# Editing a nanobody against a sulfur carrier protein

The target is the molybdopterin synthase sulfur carrier subunit from Sulfobacillus.

Target sequence: MSIMVLFFSFAADRMNARQKLYDLDGTMTVKEFFEKFLVKPLGDPFDAWLFSVNQEWVDGDAQLHDGDEVAVVPPVSGG

Starting nanobody, numbered sequentially along the chain: QVQLVESGGGLVQAGGSLRLSCAASGSIASIKLTGWYRQAPGKQRELVAAITRDGGTFYADSVKGRFTLSRDNAKNTVYLQMNSLKPEDTAVYYCNVYAGGNYWGQGTQVTVSS

This is the structural model for those sequences.
Amino acid sequence: MSIMVLFFSFAADRMNARQKLYDLDGTMTVKEFFEKFLVKPLGDPFDAWLFSVNQEWVDGDAQLHDGDEVAVVPPVSGG
Amino acid sequence: QVQLVESGGGLVQAGGSLRLSCAASGSIASIKLTGWYRQAPGKQRELVAAITRDGGTFYADSVKGRFTLSRDNAKNTVYLQMNSLKPEDTAVYYCNVYAGGNYWGQGTQVTVSS
């Protein structure tokens, strides 16, 4: 299963990439993917981020499918 | 179960300003975030800005410093103040909310002439 992940704003700086392709072994949720691959390089917990899949907002329990485009969006507090 | 009404679009010269409004009704207590997307002819829809229930905001790099979100909770309305408009900002702007699902407005046209 392959997904493309887009990193917005300072998430791109932390990942040193604006996008990255991930090849996954089997299915997983957005939250499981974040915890396995993103939490360490991004440095903030899951709840600090917004996620969209294929241009629609999702919660962490959304399932990922082959060919999905996932956006990782960091809201700035205090706005 | 959320209805959205956008307003405030129009024709404006480059350097001008517009304020878009997105008024929500229905099951509004479940709204977790409100956002604006835009779609120019022949392009994919893109995220422009979003505001969470807790007041966190996001702006796309192409609009940062020019566009500002605000919220009036008494009116259940989110505003997008668009300043220093450029022809590249020309698009249909869609309000979107996430409330256990995604809900979309019908879109409002913004046209920026040079």

All structures, and all judgments of whether an edit strengthens, weakens or preserves binding, are computed rather than measured.

## The loops facing target Leu50, Asp59 and Pro75

The first mutant changes binder Leu33 to Val in CDR1 and Tyr98 to Lys in CDR3. Leu33 rests against target Leu50 and Trp57, while Tyr98 lies along target Trp57, Val58 and Asp59, hydrogen-bonding to the last. With these edits, predicted binding comes out weaker than for the start, which remains the working design. No reliable complex emerges; perhaps flexible lysine covers this surface poorly.

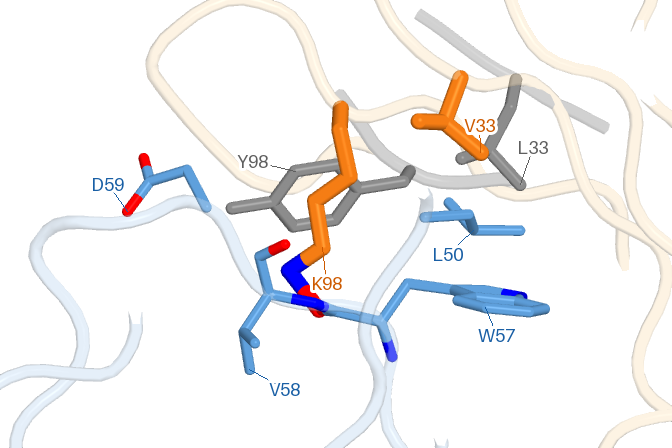
Tyr98 to Lys and Leu33 to Val, with old side chains gray, new ones orange, and target Leu50, Trp57, Val58 and Asp59 blue. Throughout, dashed lines are the polar contacts of just the one model drawn; the text goes by what most predictions agree on, which may be fewer bonds.

Next, Leu33 to Val is paired with Gly56 to Arg in CDR2, where glycine only grazes target Pro75, Val76 and Ser77. Predicted affinity improves, and both edits enter the working design. Val33 keeps leucine's partners, Arg56 lies against target Pro75 and Val76 and hydrogen-bonds to the Ala48 backbone, and binder Phe58 gains contact with target Pro74. Arginine's reach probably helps, though its effect is not isolated.

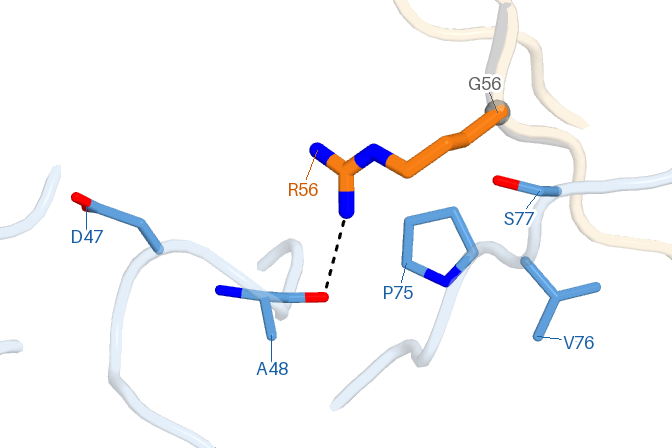
Gly56 to Arg beside target Ala48, Pro75 and Val76.

Lys32 to Thr and Thr52 to Val follow. Lys32 forms a salt bridge with target Asp59, and Thr52 touches target Leu50 and Pro75. If both edits are introduced, binding is expected to improve, so they are carried forward. Val52 keeps the same neighbors, Thr32 makes no lasting contact, and binder Tyr98 loses its bond to the Asp59 backbone. Trading a hydroxyl for a methyl beside nonpolar residues may outweigh those losses.

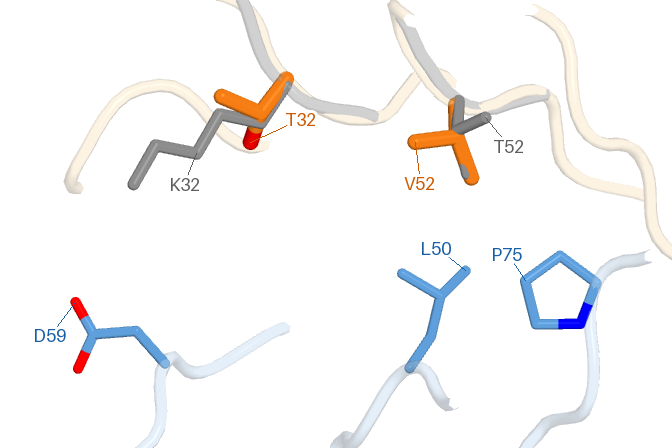
Thr52 to Val and Lys32 to Thr with target Leu50, Asp59 and Pro75.

## Around target Trp57 and Val76

Ala50 to Glu comes with Asn102 to Asp. Both old residues touch target Trp57; Asn102 also bonds to its backbone and contacts target Glu56. The computed effect is strongly unfavorable for binding, and the pair is dropped. No dependable binding mode is found, possibly because both new carboxylates sit near an acidic, partly nonpolar surface.

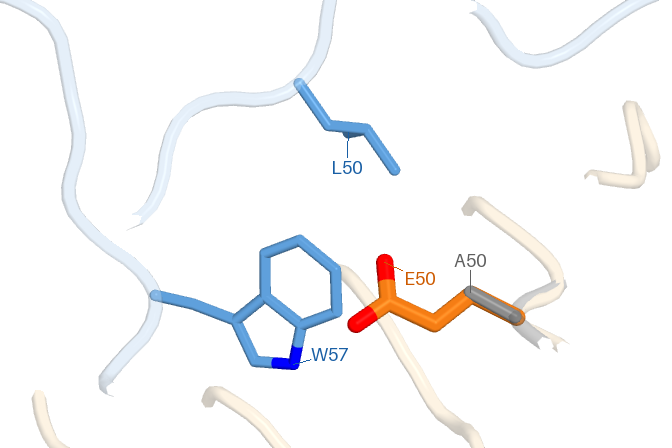
Ala50 to Glu, overlaid on the earlier pose, near target Leu50 and Trp57.

The next mutant carries Thr57 to Gln and Phe58 to Arg. Binder Thr57 shares a backbone hydrogen bond with target Val76, and Phe58 nestles among target Phe8, Val73, Pro74 and Pro75. Modelled recognition is far poorer, so neither edit stays. The complex is uncertain, but a charged side chain plausibly suits that hydrophobic patch badly.

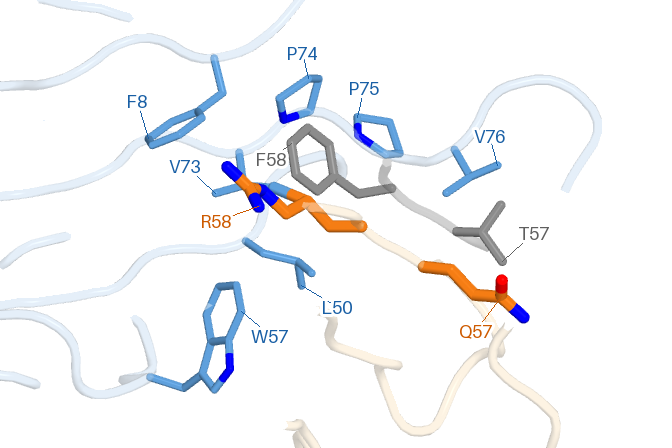
Phe58 to Arg and Thr57 to Gln with target Phe8 and Val73 through Val76.

Arg56 to Leu and Thr57 to Leu alter the residues bonded to the backbones of target Ala48 and Val76. Predicted binding comes out far weaker than for the working design, which stands. No clear pose results. Leucine cannot supply arginine's side-chain hydrogen bond, which may contribute.

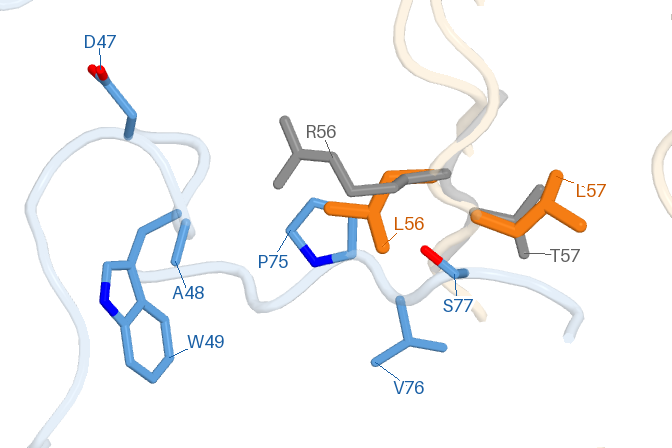
Arg56 to Leu and Thr57 to Leu, overlaid on the earlier pose, near target Ala48 and Val76.

In CDR3, Asn96 to Trp accompanies Tyr98 to Phe. Asn96 hydrogen-bonds to target Trp57, and Tyr98 to target Asp59. Computed affinity is sharply reduced, and the edits are discarded. The binder has no trustworthy placement; a bulky indole may not fit where the small amide sits.

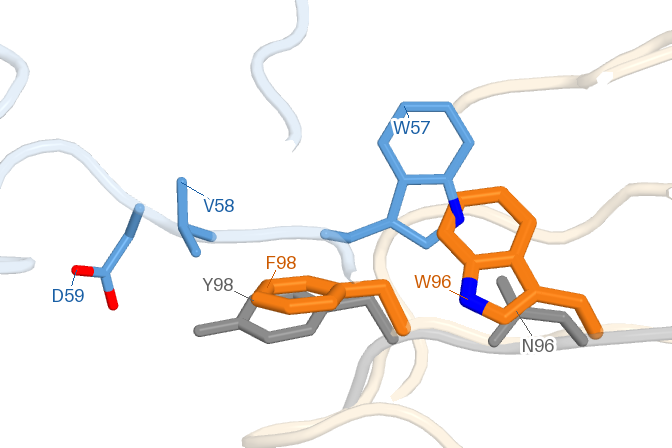
Tyr98 to Phe and Asn96 to Trp, overlaid on the earlier pose, near target Trp57 through Asp59.

Arg56 to Tyr and Phe58 to Asp replace two residues that touch target Pro75. If they are introduced, binding is expected to weaken greatly, so they are left out. The new contacts are unresolved, but burying aspartate in a nonpolar patch would mean stripping away its water with little in return.

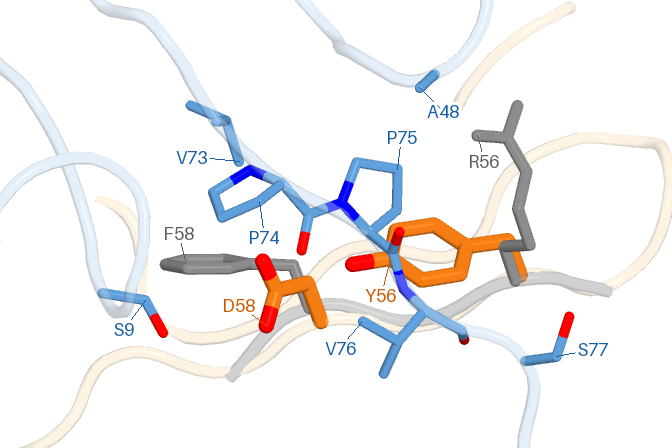
Arg56 to Tyr and Phe58 to Asp, overlaid on the earlier pose, near target Ala48 and Val73 through Ser77.

Arg56 to Glu and Asn102 to Tyr change the residues bonded to the target backbone at Ala48 and Trp57. The predicted effect is very unfavorable, and the working design is unchanged. No convincing complex forms. Both bonds may suffer, since glutamate cannot donate as arginine does and tyrosine is much longer than asparagine.

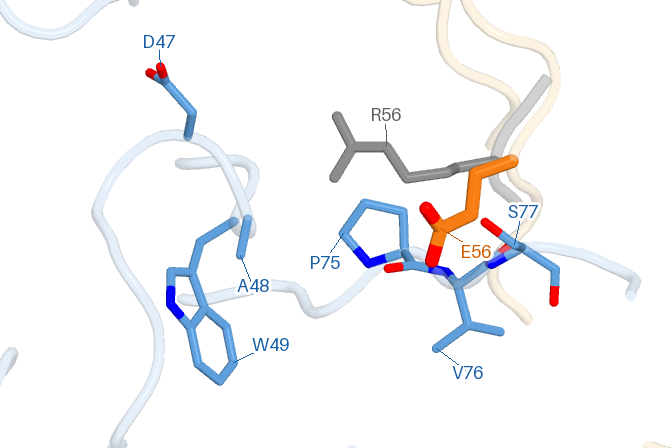
Arg56 to Glu, overlaid on the earlier pose, near target Asp47, Ala48 and Pro75.

Thr57 to Leu returns with Tyr98 to Arg. Thr57 pairs with target Val76, while Tyr98 covers target Trp57 and Val58. Modelled recognition is much poorer, and the mutant is set aside. Without a reliable structure, contacts cannot explain the drop, particularly as leucine could still make a backbone bond.

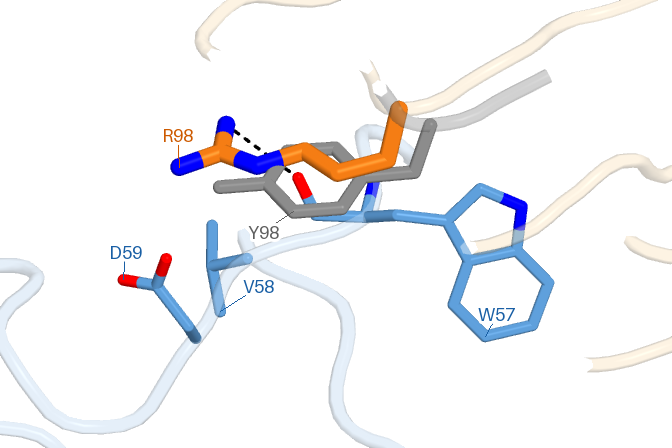
Tyr98 to Arg beside target Trp57, Val58 and Asp59.

Val33 to Leu restores the original residue by target Leu50, while Tyr98 to Asp replaces the partner of target Asp59. Predicted binding comes out far weaker than for the working design, so neither is kept. The pose is uncertain. Because the starting design accommodates Leu33, repulsion between the aspartates is the likelier cause.

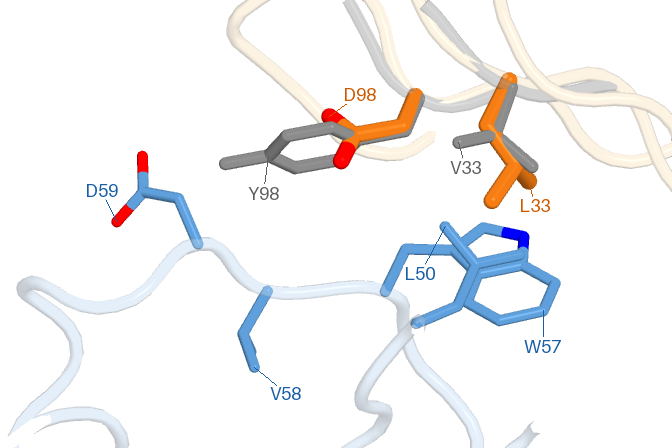
Val33 to Leu and Tyr98 to Asp, overlaid on the earlier pose, near target Leu50, Trp57 and Asp59.

Thr57 to Asp and Tyr98 to His revisit the partners of target Val76 and Asp59. Computed affinity is greatly reduced, and both are dropped. Asp57 keeps the backbone bond and adds contact with target Ser77. His98 still touches target Trp57 and Val58 but makes no bond to Asp59, and binder Phe58 loses target Pro74. These modest shifts do not clearly explain so large a loss.

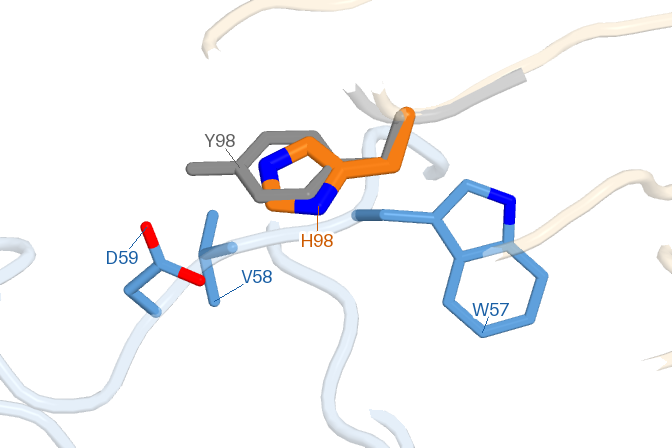
Tyr98 to His beside target Trp57, Val58 and Asp59.

Ala50 to Leu and Asn102 to Ala enlarge one neighbor of target Trp57 and shrink another. With both introduced, binding is expected to weaken severely, and the working design stands. No credible arrangement appears; leucine may crowd the tryptophan, and alanine lacks asparagine's hydrogen-bonding amide.

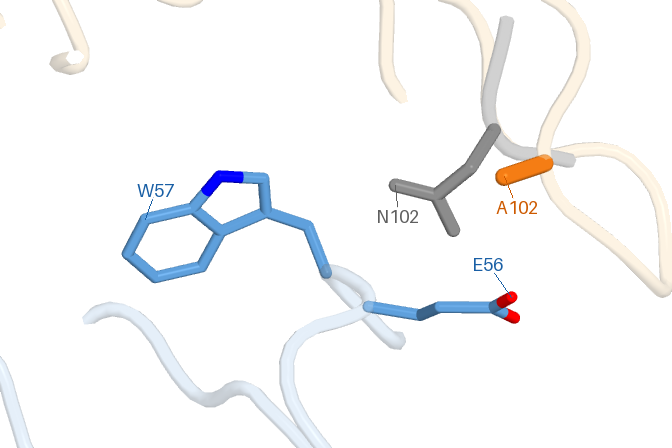
Asn102 to Ala beside target Glu56 and Trp57.

Arg56 to Lys and Asn102 to Arg again alter the links to target Ala48 and Trp57. The modelled effect is strongly unfavorable, so neither is adopted. The geometry is unresolved, but lysine keeps the charge with less reach, and arginine may be too long for asparagine's place.

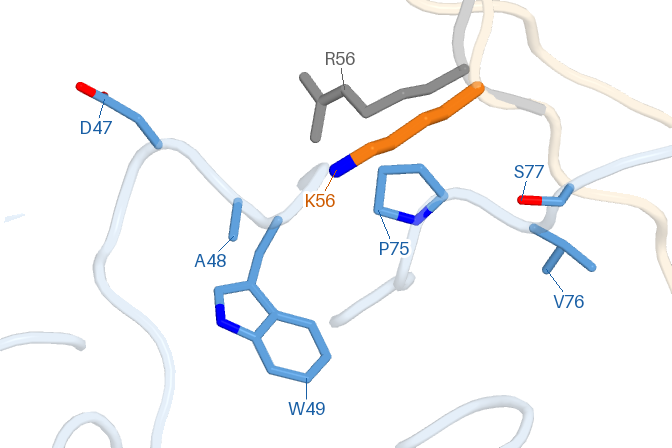
Arg56 to Lys beside target Ala48, Pro75 and Val76.

Ala50 to Pro and Phe58 to Ile change residues resting on target Trp57 and the Phe8 patch, respectively. Predicted recognition is far poorer, and the pair is discarded. With no firm pose, the reasons are tentative: proline may distort the binder's strand, and branched isoleucine may not replace a flat ring.

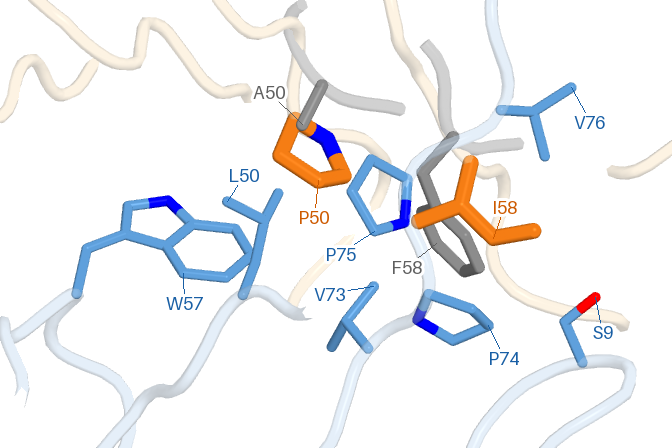
Phe58 to Ile and Ala50 to Pro with target Leu50, Trp57 and Val73 through Val76.

## CDR3 and the aromatic contacts

Tyr98 to Ser comes with Gly101 to Thr. Tyr98 touches target Trp57 and Val58 and bonds to Asp59, whereas Gly101 has no consistent partner. Predicted binding comes out stronger than for the working design, and both edits are kept. Ser98 touches only Trp57, Thr101 makes no stable contact, and binder Trp104 gains a hydrogen bond to target Glu56. The loop may settle differently around a small, neutral residue, though either edit could be responsible.

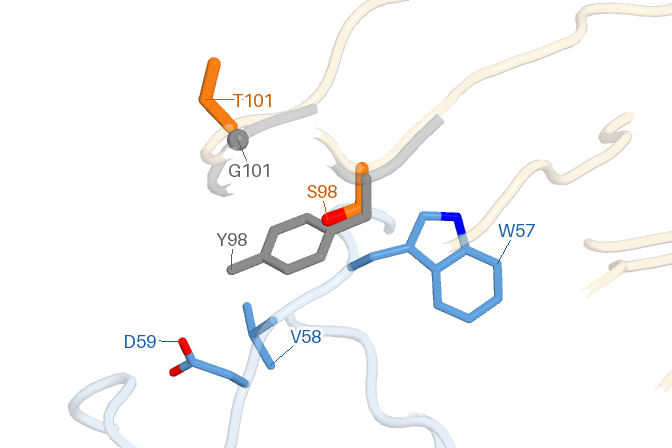
Tyr98 to Ser and Gly101 to Thr with target Trp57, Val58 and Asp59.

Phe58 to Trp is combined with Asn102 to Tyr. Phe58 now contacts target Phe8, Val73 and Pro74, and Asn102 holds target Glu56 and Trp57. Computed affinity is much reduced, so neither edit stays. No well-defined complex emerges, perhaps because the larger rings overfill their sites.

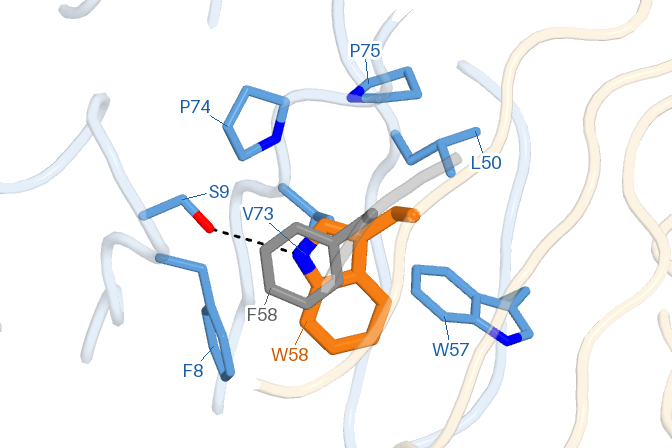
Phe58 to Trp among target Phe8, Val73, Pro74 and Pro75.

## The whole interface

The best design carries Lys32 to Thr, Leu33 to Val, Thr52 to Val, Gly56 to Arg, Tyr98 to Ser and Gly101 to Thr. It is predicted to bind far better than the start, with a confidently modelled interface.

Final sequence: QVQLVESGGGLVQAGGSLRLSCAASGSIASITVTGWYRQAPGKQRELVAAIVRDGRTFYADSVKGRFTLSRDNAKNTVYLQMNSLKPEDTAVYYCNVSAGTNYWGQGTQVTVSS

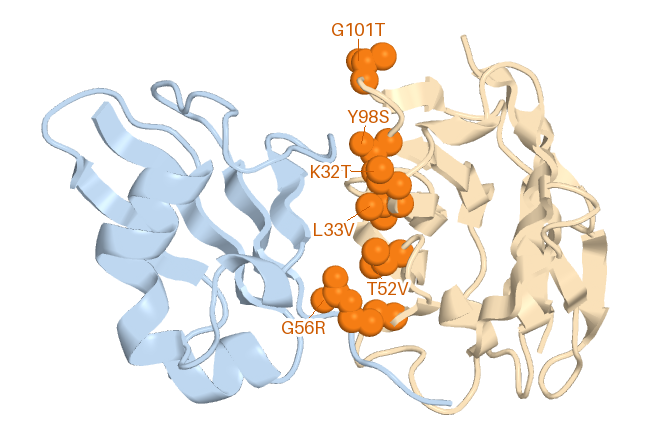
The final complex, with the target pale blue, the binder pale orange and side chains that differ from the start as orange spheres.

The predictions favor a binder that surrounds target Trp57. Binder Val33, Tyr37, Leu47, Ala50 and Ser98 rest against it, while Asn96 and Asn102 supply hydrogen bonds. Nearby, they favor nonpolar Val52 against target Leu50 and Pro75, and the ring of Phe58 against target Phe8, Val73 and Pro74.

Polar links complete the site. Binder Arg56 reaches the target Ala48 backbone, Thr57 pairs its backbone with target Val76, and framework Arg45, Lys64 and Trp104 bond to target Gln55, Ser9 and Glu56, respectively.

Because edits come in pairs, advice on single positions is inference. The predictions favor small residues at binder positions 50 and 98, arginine at 56, threonine at 57, phenylalanine at 58 and asparagine at 96 and 102. They disfavor charge at 50, 58 or 98 and added bulk around target Trp57, while bonds to target Asp59 appear dispensable.